A nanobody against a DUF6950 domain-containing protein

A phenylalanine on a helix, surrounded by charged and polar neighbours, was the most distinctive residue of this site. It belonged to the target, a DUF6950 domain-containing protein from Alphaproteobacteria, and the binder was a nanobody of 119 residues. All structures and outcomes here were computed predictions, and none was tested by experiment.

Target sequence: MKRVDGWREALDQAVFEMRRKPFVWGENDCALGLAGNVTRALLGTDLSAPWRGRYSSRIGALRVLRNDGFEDLADLVATVLPEIHPAQARIGDLAAVEADAMGHALGVFNGERVFVLREDGWGTVDRAQARRAFKVG

Starting nanobody: EVQLVESGGGVVQPGGSLRLSCAASGFTFSDEAMSWVRQAPGKGPEWVSWISTSGGSAFYADSVKGRFTISRDNSKNTLYLQMNSLRPEDTALYYCATDEGRPPELGSSSQGTLVTVSS

Predicted starting complex, target first:
């Protein structure tokens, strides 16, 4: 898939809209609120659509992940996006950073930083924290 | 080192205008979406406006829509806020911010420009 024309503006808007909302499992979380909405903005297609509406809590998210056959969220993402080396990632590609329950949490590369969304809100981490990366377009 | 230096504040009467500037250095300005944030005395920070990396899109808090205009000049690494029809409730310390959260170190007087609107 290729990125849409004007994808940089679309990325900027998606990140801004995500930052205005509180963290909510199944709505504004790292998988749907950040990774899913950014991927939709860049590609014009919602690759996260199969998972929308299927959970509303941390425990629900873990259950859905395991019911789909995964223990690691990054392994699920690898079924829908090409995996690349983190050093090859560019602005808008997805990062996987270590997390307690789902193996990894998702972020979005933005230069030397990775945007993250956690239960305590929006933030960034150094791109060196990305253990895996996924090409978006 | 990342630096954001605000200027253009002052004392004005209600209905007046001011133009704020934010000079940026130490990072690739054109890669950063930017915001203006204000903090009135004794209150928490209030987001005012946001502009995309190219300047092609902008959003505003409801309290300033129609009166304030955010803009940027990427060739000069400068962010602007044109403030028209100023009201006493616009009195605050104004500062700019990036999405990556690369602020200079602290002290409210070193991180902003004061706007006072008084009759």
């Amino acid at each position: 898939m290729k990125r849409v024309d004007g994808w940089r503006e679309a990325l900027d808007q998606a990140v801004f809209e995500m930052r205005r909302k509180p963290f909510v499992w199944g709505e504004n979380d790292c998988a749907l609120g950040l990774a899913g909405n950014v991927t939709r903005a860049l590609l014009g297609t919602d690759l996260s659509a199969p998972w929308r509406g299927r959970y509303s809590s941390r425990i629900g998210a873990l259950r859905v992940l395991r019911n789909d056959g995964f223990e690691d969220l990054a392994d699920l993402v690898a079924t829908v996006l090409p995996e690349i080396h983190p050093a090859q990632a560019r602005i808008g590609d997805l990062a996987a950073v270590e997390a307690d329950a789902m193996g990894h949490a998702l972020g979005v590369f933005n230069g030397e930083r990775v945007f993250v969304l956690r239960e305590d809100g929006w933030g960034t981490v150094d791109r060196a924290q990305a253990r895996r990366a996924f090409k978006v377009g | 080192e990342v630096q954001l230096v605000e200027s253009g504040g002052g004392v004005v009467q209600p209905g007046g205008s001011l133009r704020l500037s934010c000079a940026a250095s130490g990072f690739t300005f054109s890669d950063e979406a930017m915001s203006w944030v204000r903090q009135a005395p004794g209150k928490g920070p209030e987001w005012v406006s946001w502009i995309s990396t190219s300047g092609g899109s902008a959003f505003y808090a409801d309290s300033v829509k129609g009166r304030f205009t955010i803009s940027r000049d990427n060739s000069k690494n400068t962010l602007y806020l044109q403030m028209n029809s100023l009201r006493p409730e616009d009195t605050a310390l104004y500062y700019c911010a990036t999405d990556e959260g690369r602020p200079p170190e602290l002290g409210s007087s070193s991180q902003g420009t004061l706007v006072t609107v008084s009759s």

Residues were numbered sequentially along each chain, without an antibody scheme. In the starting model, binder Trp47, Trp50 and Phe59 gathered around that phenylalanine, target Phe16. Small hydroxyl side chains in the second binding loop, CDR2, hydrogen-bonded to target Glu9, Asp12 and Gln13, while Asp99 in CDR3 paired with target Arg19. Each mutant was made from and compared with the current lead, initially this design.

With aspartate 31 to glutamine and serine 52 to tyrosine, predicted binding worsened greatly. Binder Asp31 had made a backbone hydrogen bond with target Arg8, and binder Ser52 had hydrogen-bonded to target Glu9 while resting against Asp12. The mutant could not be placed reliably. A tyrosine ring may have been too bulky so near the helix, although neither mutation was tested alone.

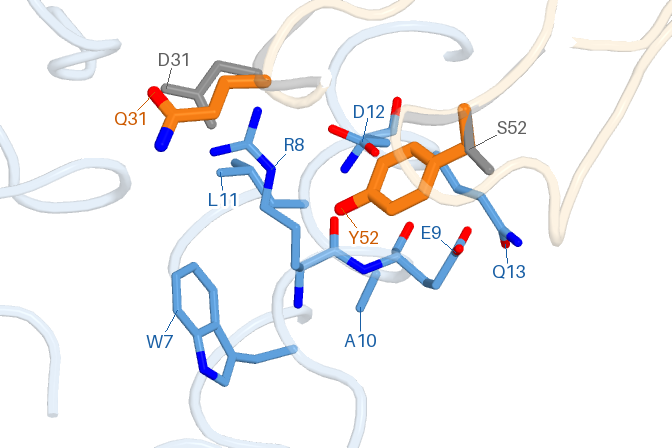
Aspartate 31 to glutamine and serine 52 to tyrosine, overlaid on the earlier pose near target Arg8, Glu9 and Asp12, with old side chains gray, new ones orange and target residues blue. Dashes in these pictures mark polar contacts in a single prediction; the text goes by what most predictions agree on, which may be fewer bonds.

For the mutant combining tryptophan 50 to leucine with serine 52 to asparagine, the computed affinity declined steeply. Binder Trp50 had spanned target Asp12, Gln13 and Phe16, with binder Ser52 bonded to target Glu9 nearby. No dependable complex emerged afterwards. Leucine probably could not cover the same surface, and asparagine may have fitted poorly in the serine's place.

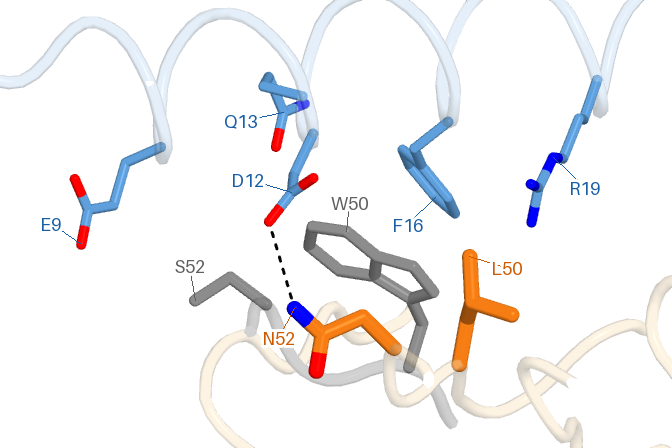
Tryptophan 50 to leucine and serine 52 to asparagine, with target Glu9, Asp12, Gln13 and Phe16.

As for glutamate 100 to proline and glycine 101 to aspartate, both in CDR3, predicted binding improved greatly. Binder Glu100 had contacted target Asn110 and Arg113, whereas the proline lay against target Phe16 and Arg19. Binder Gly101 had lacked a steady partner, but the aspartate formed a salt bridge with target Arg20. Elsewhere, binder Asp31 gained a backbone hydrogen bond to target Asn110, and binder Thr53 met target Arg8. A stiffer loop and a better-placed negative charge may both have helped. This mutant became the current lead.

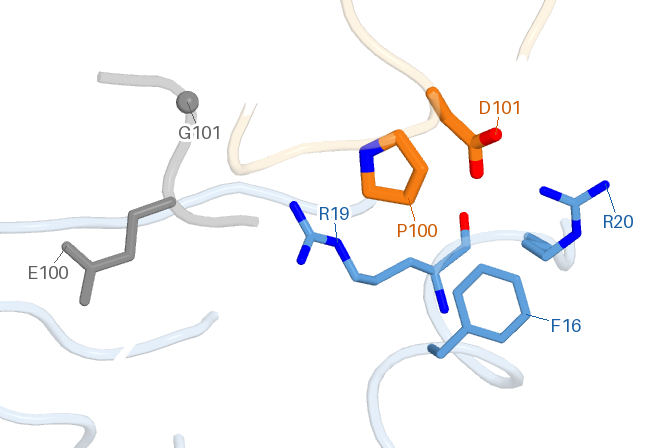
Glutamate 100 to proline and glycine 101 to aspartate, with the earlier binder overlaid on the new pose beside target Phe16, Arg19 and Arg20.

A pair of mutations in the binder, aspartate 31 to tyrosine and tryptophan 50 to arginine, sharply weakened modelled binding. Binder Asp31 had made backbone hydrogen bonds with target Arg8 and Asn110, and binder Trp50 had covered part of the helix. The mutant's position was uncertain. Arginine might seem a good partner for target Asp12, but its flexible chain was probably a poor substitute for a broad ring.

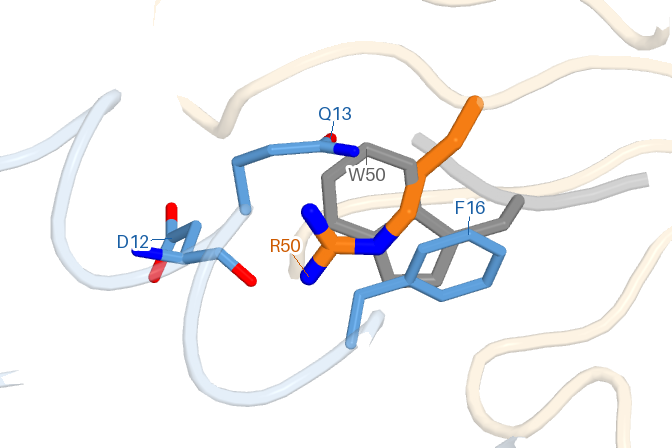
Tryptophan 50 to arginine, with target Asp12, Gln13 and Phe16.

The takeaway for serine 57 to tyrosine was that predicted binding deteriorated severely. Binder Ser57 had hydrogen-bonded to target Glu9 and Gln13, and this mutation alone left no convincing complex. Tyrosine also carries a hydroxyl, but holds it much farther from the backbone, so it probably overshot those partners and crowded the helix.

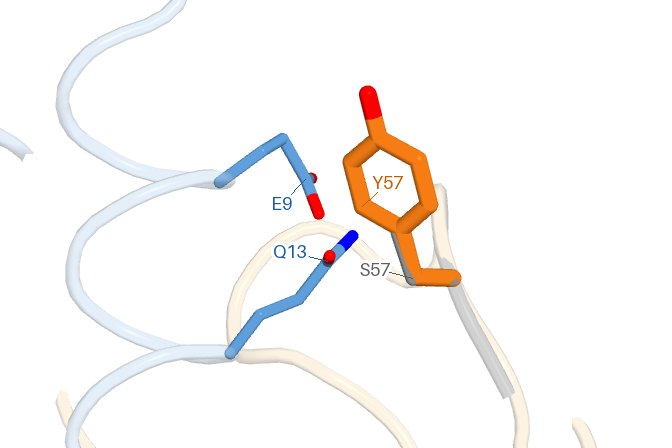
Serine 57 to tyrosine, overlaid on the earlier pose near target Glu9 and Gln13.

When introduced at the base of CDR3, threonine 98 to arginine improved predicted binding. Binder Thr98 had made a backbone hydrogen bond with target Arg19, whereas the arginine lay against target Arg113 despite their like charges. Binder Asp99 gained a backbone hydrogen bond to that same Arg113, and binder Pro100 reached target Phe115 and Trp122. Arginines can stack when nearby acids offset their repulsion, which may have helped settle the loop against the target's strands. This mutant became the current lead.

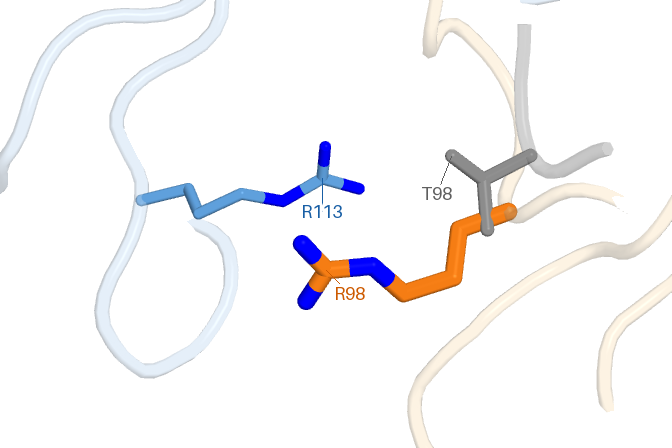
Threonine 98 to arginine, with target Arg113.

With aspartate 99 to phenylalanine and proline 100 to isoleucine, modelled binding worsened. The new ring touched target Val15, Phe16, Arg19 and Phe115, but the aspartate's salt bridge to Arg19 was gone. The isoleucine met target Arg113 and Phe115 without reaching Trp122 or Thr124, and binder Glu32 lost a salt bridge to target Arg113. Added hydrophobic contact apparently did not repay the lost charge pairing.

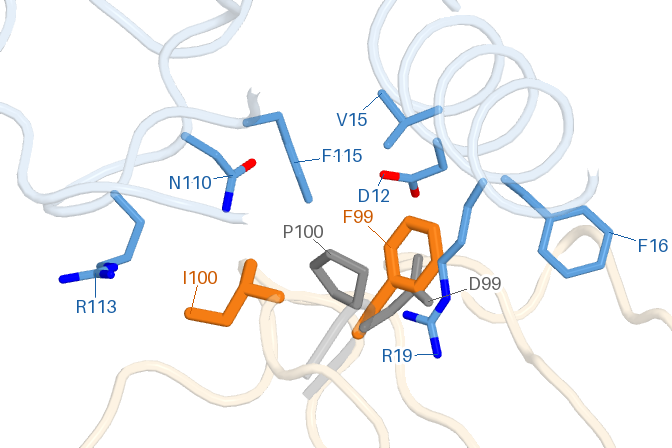
Aspartate 99 to phenylalanine and proline 100 to isoleucine, with target Val15, Phe16, Arg19, Arg113 and Phe115.

For the mutant carrying glycine 55 to alanine and glycine 56 to tyrosine, the expected affinity declined sharply. Binder Gly55 had made no lasting contact and Gly56 had only grazed target Glu9, so lost contacts did not explain why the mutant lacked a reliable placement. Glycine permits unusual backbone angles, which the CDR2 turn may have needed.

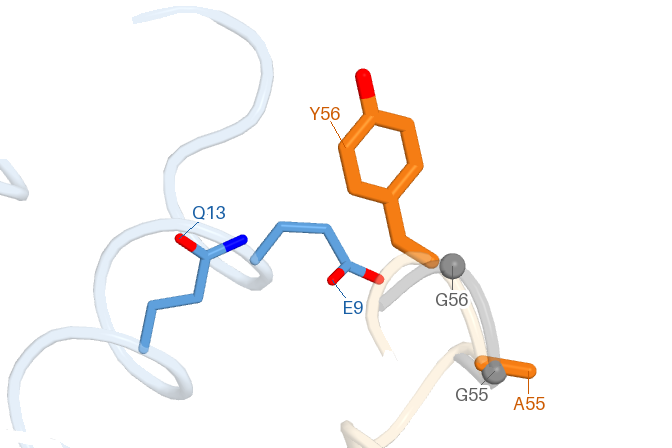
Glycine 55 to alanine and glycine 56 to tyrosine, overlaid on the earlier pose near target Glu9 and Gln13.

In the case of aspartate 31 to asparagine and arginine 98 to isoleucine, predicted binding suffered. Binder Asn31 kept the backbone hydrogen bonds to target Arg8 and Asn110 but no longer touched Ile91. Binder Ile98 gave up target Arg113 and merely brushed Arg19, while binder Pro100 left target Trp122 and Thr124. This suggested that Arg98 had helped position CDR3, though either mutation could have contributed.

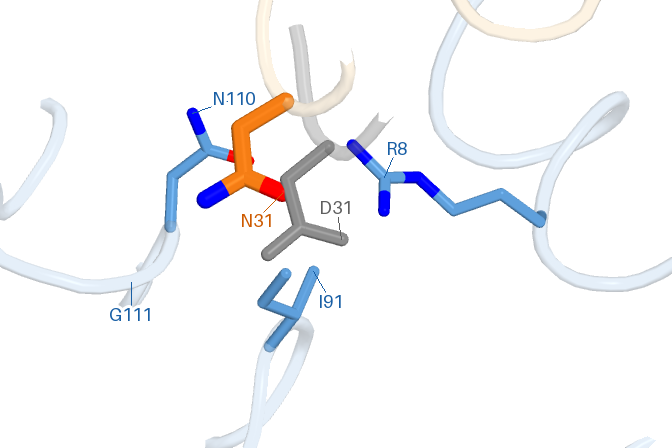
Aspartate 31 to asparagine, with target Arg8, Ile91 and Asn110.

Two mutations in the binder's loops, serine 54 to threonine and proline 100 to asparagine, weakened computed binding. Binder Thr54 preserved the hydrogen bond to target Glu9. Binder Asn100 made a backbone hydrogen bond with target Trp122 but lost the proline's contact with Arg19. Although other backbone bonds formed, binder Arg98 and Asp99 both let go of target Arg113, so a rearranged CDR3 was a plausible cause.

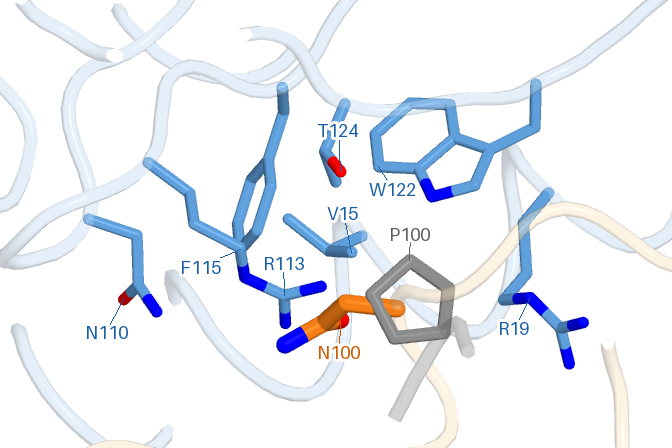
Proline 100 to asparagine, with target Arg19, Arg113, Phe115, Trp122 and Thr124.

The takeaway for proline 100 to glycine with leucine 106 to valine was that predicted binding held about steady. The glycine only skimmed the surface that the proline had covered, binder Asp99 gained contact with target Phe115, and binder position 106 had no steady partner before or after. The proline's packing thus seemed dispensable, and the loop's shape may have mattered more. The current lead was kept.

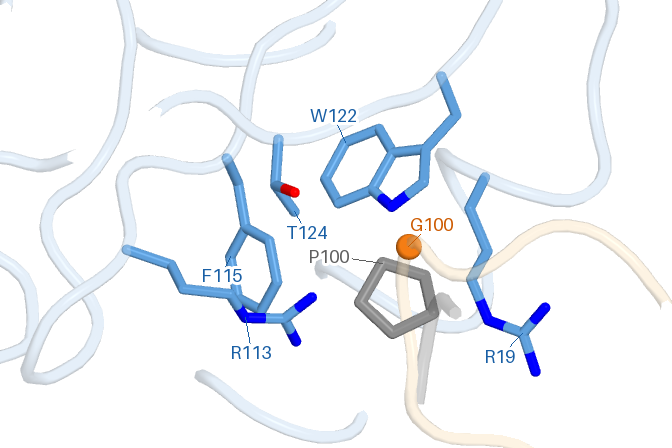
Proline 100 to glycine, with target Arg19, Phe115, Trp122 and Thr124.

When introduced together, glutamate 32 to leucine and serine 35 to glutamine severely impaired modelled binding. Binder Glu32, in CDR1, had hydrogen-bonded to target Asn110 and formed a salt bridge with Arg113, while binder Ser35 had scarcely reached target Arg19. The mutant had no well-defined position. Leucine could supply neither polar interaction, and the larger glutamine may have added strain.

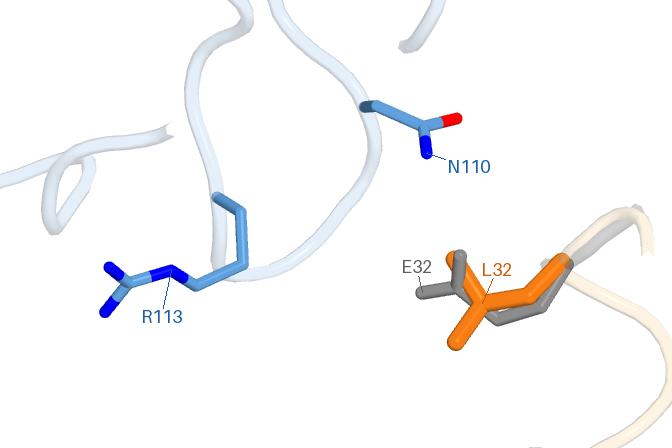
Glutamate 32 to leucine, with target Asn110 and Arg113.

With glutamate 32 to arginine alone, predicted binding worsened greatly, and no trustworthy complex resulted. Reversing the charge removed a partner of target Arg113 and presumably added repulsion where binder Arg98 already sat close to it.

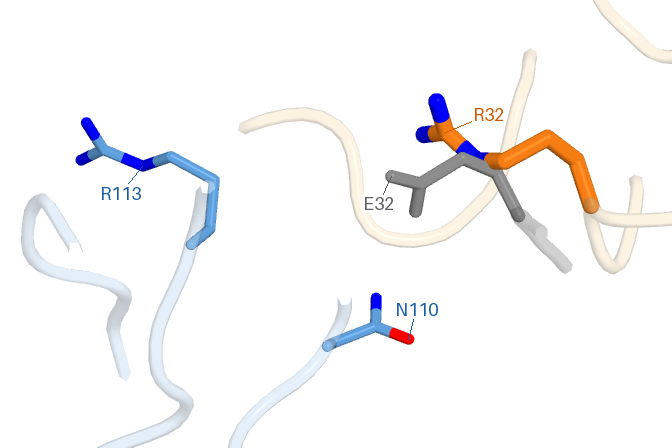
Glutamate 32 to arginine, with target Asn110 and Arg113.

For the glutamate 32 to glutamine mutant, the computed affinity also declined steeply, and the binder could not be placed with confidence. Glutamine has nearly the same shape as glutamate and can still form hydrogen bonds, but it is neutral. The negative charge facing target Arg113 therefore appeared to be the essential feature.

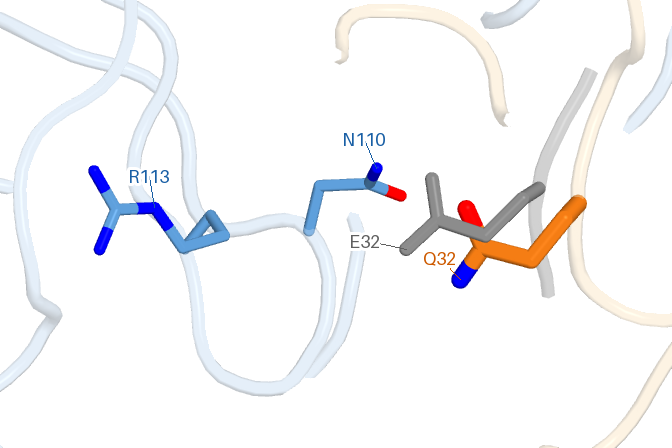
Glutamate 32 to glutamine, with target Asn110 and Arg113.

As for glutamate 32 to aspartate with serine 35 to glutamate, predicted binding was essentially unaffected. The shorter acid kept both the hydrogen bond to target Asn110 and the salt bridge to Arg113, supporting the importance of charge. Binder Glu35 paired with target Arg19, and binder Arg98 with target Glu112, yet these bridges brought no net gain, perhaps because burying charges costs favourable contact with water. Neither mutation was carried forward.

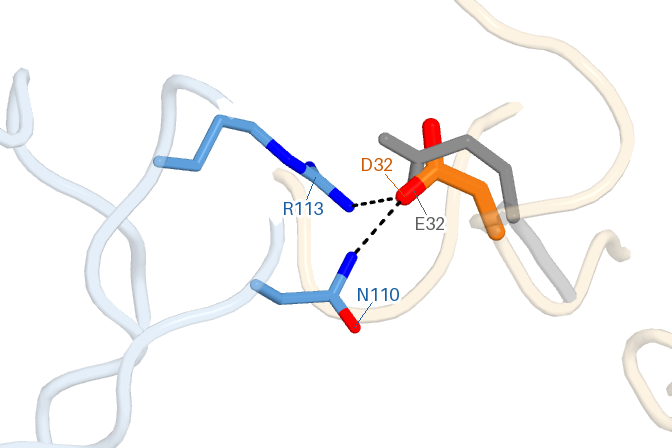
Glutamate 32 to aspartate, with target Asn110 and Arg113.

A single mutation at the base of the binder's CDR2, tryptophan 50 to threonine, greatly weakened predicted binding. The indole had covered target Asp12, Gln13 and Phe16, and without it no reliable complex was found. Threonine was probably too small to fill that space, a reading consistent with the poor showing of the leucine and arginine mutants, which also lacked the ring.

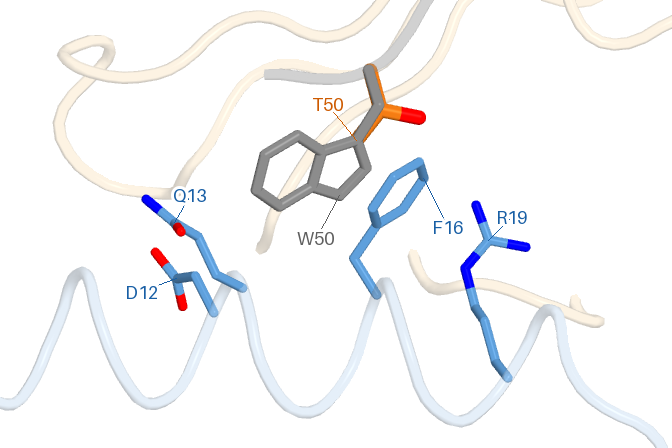
Tryptophan 50 to threonine, overlaid on the earlier pose near target Asp12, Gln13 and Phe16.

The best design overall carried threonine 98 to arginine, glutamate 100 to proline and glycine 101 to aspartate. Its predicted binding was far better than that of the starting nanobody, and its interface was modelled with moderate confidence.

Final nanobody: EVQLVESGGGVVQPGGSLRLSCAASGFTFSDEAMSWVRQAPGKGPEWVSWISTSGGSAFYADSVKGRFTISRDNSKNTLYLQMNSLRPEDTALYYCARDPDRPPELGSSSQGTLVTVSS

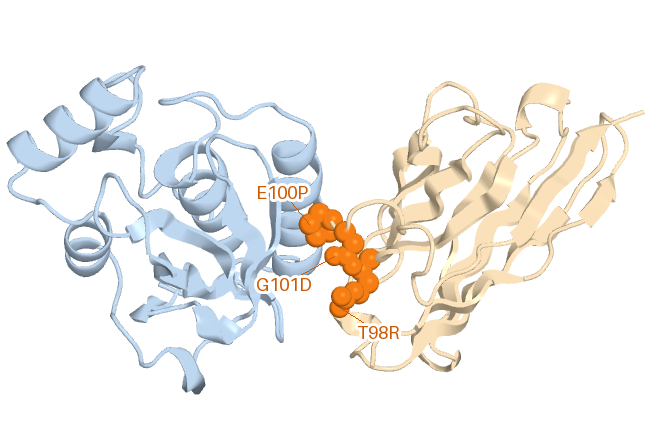
The whole final complex, with the target pale blue, the binder pale orange and the side chains that differ from the start as orange spheres.

Along the target's helix, the predictions favored aromatic residues at binder positions 47, 50 and 59 around target Phe16, with direct evidence only for Trp50. They also favored small hydroxyl side chains at binder positions 52, 53, 54 and 57, facing target Glu9, Asp12 and Gln13, with glycines in the turn between them.

Toward the target's arginines, the predictions favored acids: glutamate or aspartate at binder position 32 for Arg113, aspartate at 99 for Arg19, and aspartate at 101, which paired with Arg113 in the final model. Arginine at binder position 98 and proline at 100 suited the target's strands, with glycine apparently tolerated at 100. The changes to avoid were removing the negative charge at 32, replacing the tryptophan at 50 and putting bulky rings in the CDR2 turn, along with, on the weaker evidence of paired mutations, phenylalanine at 99 and isoleucine or asparagine at 100.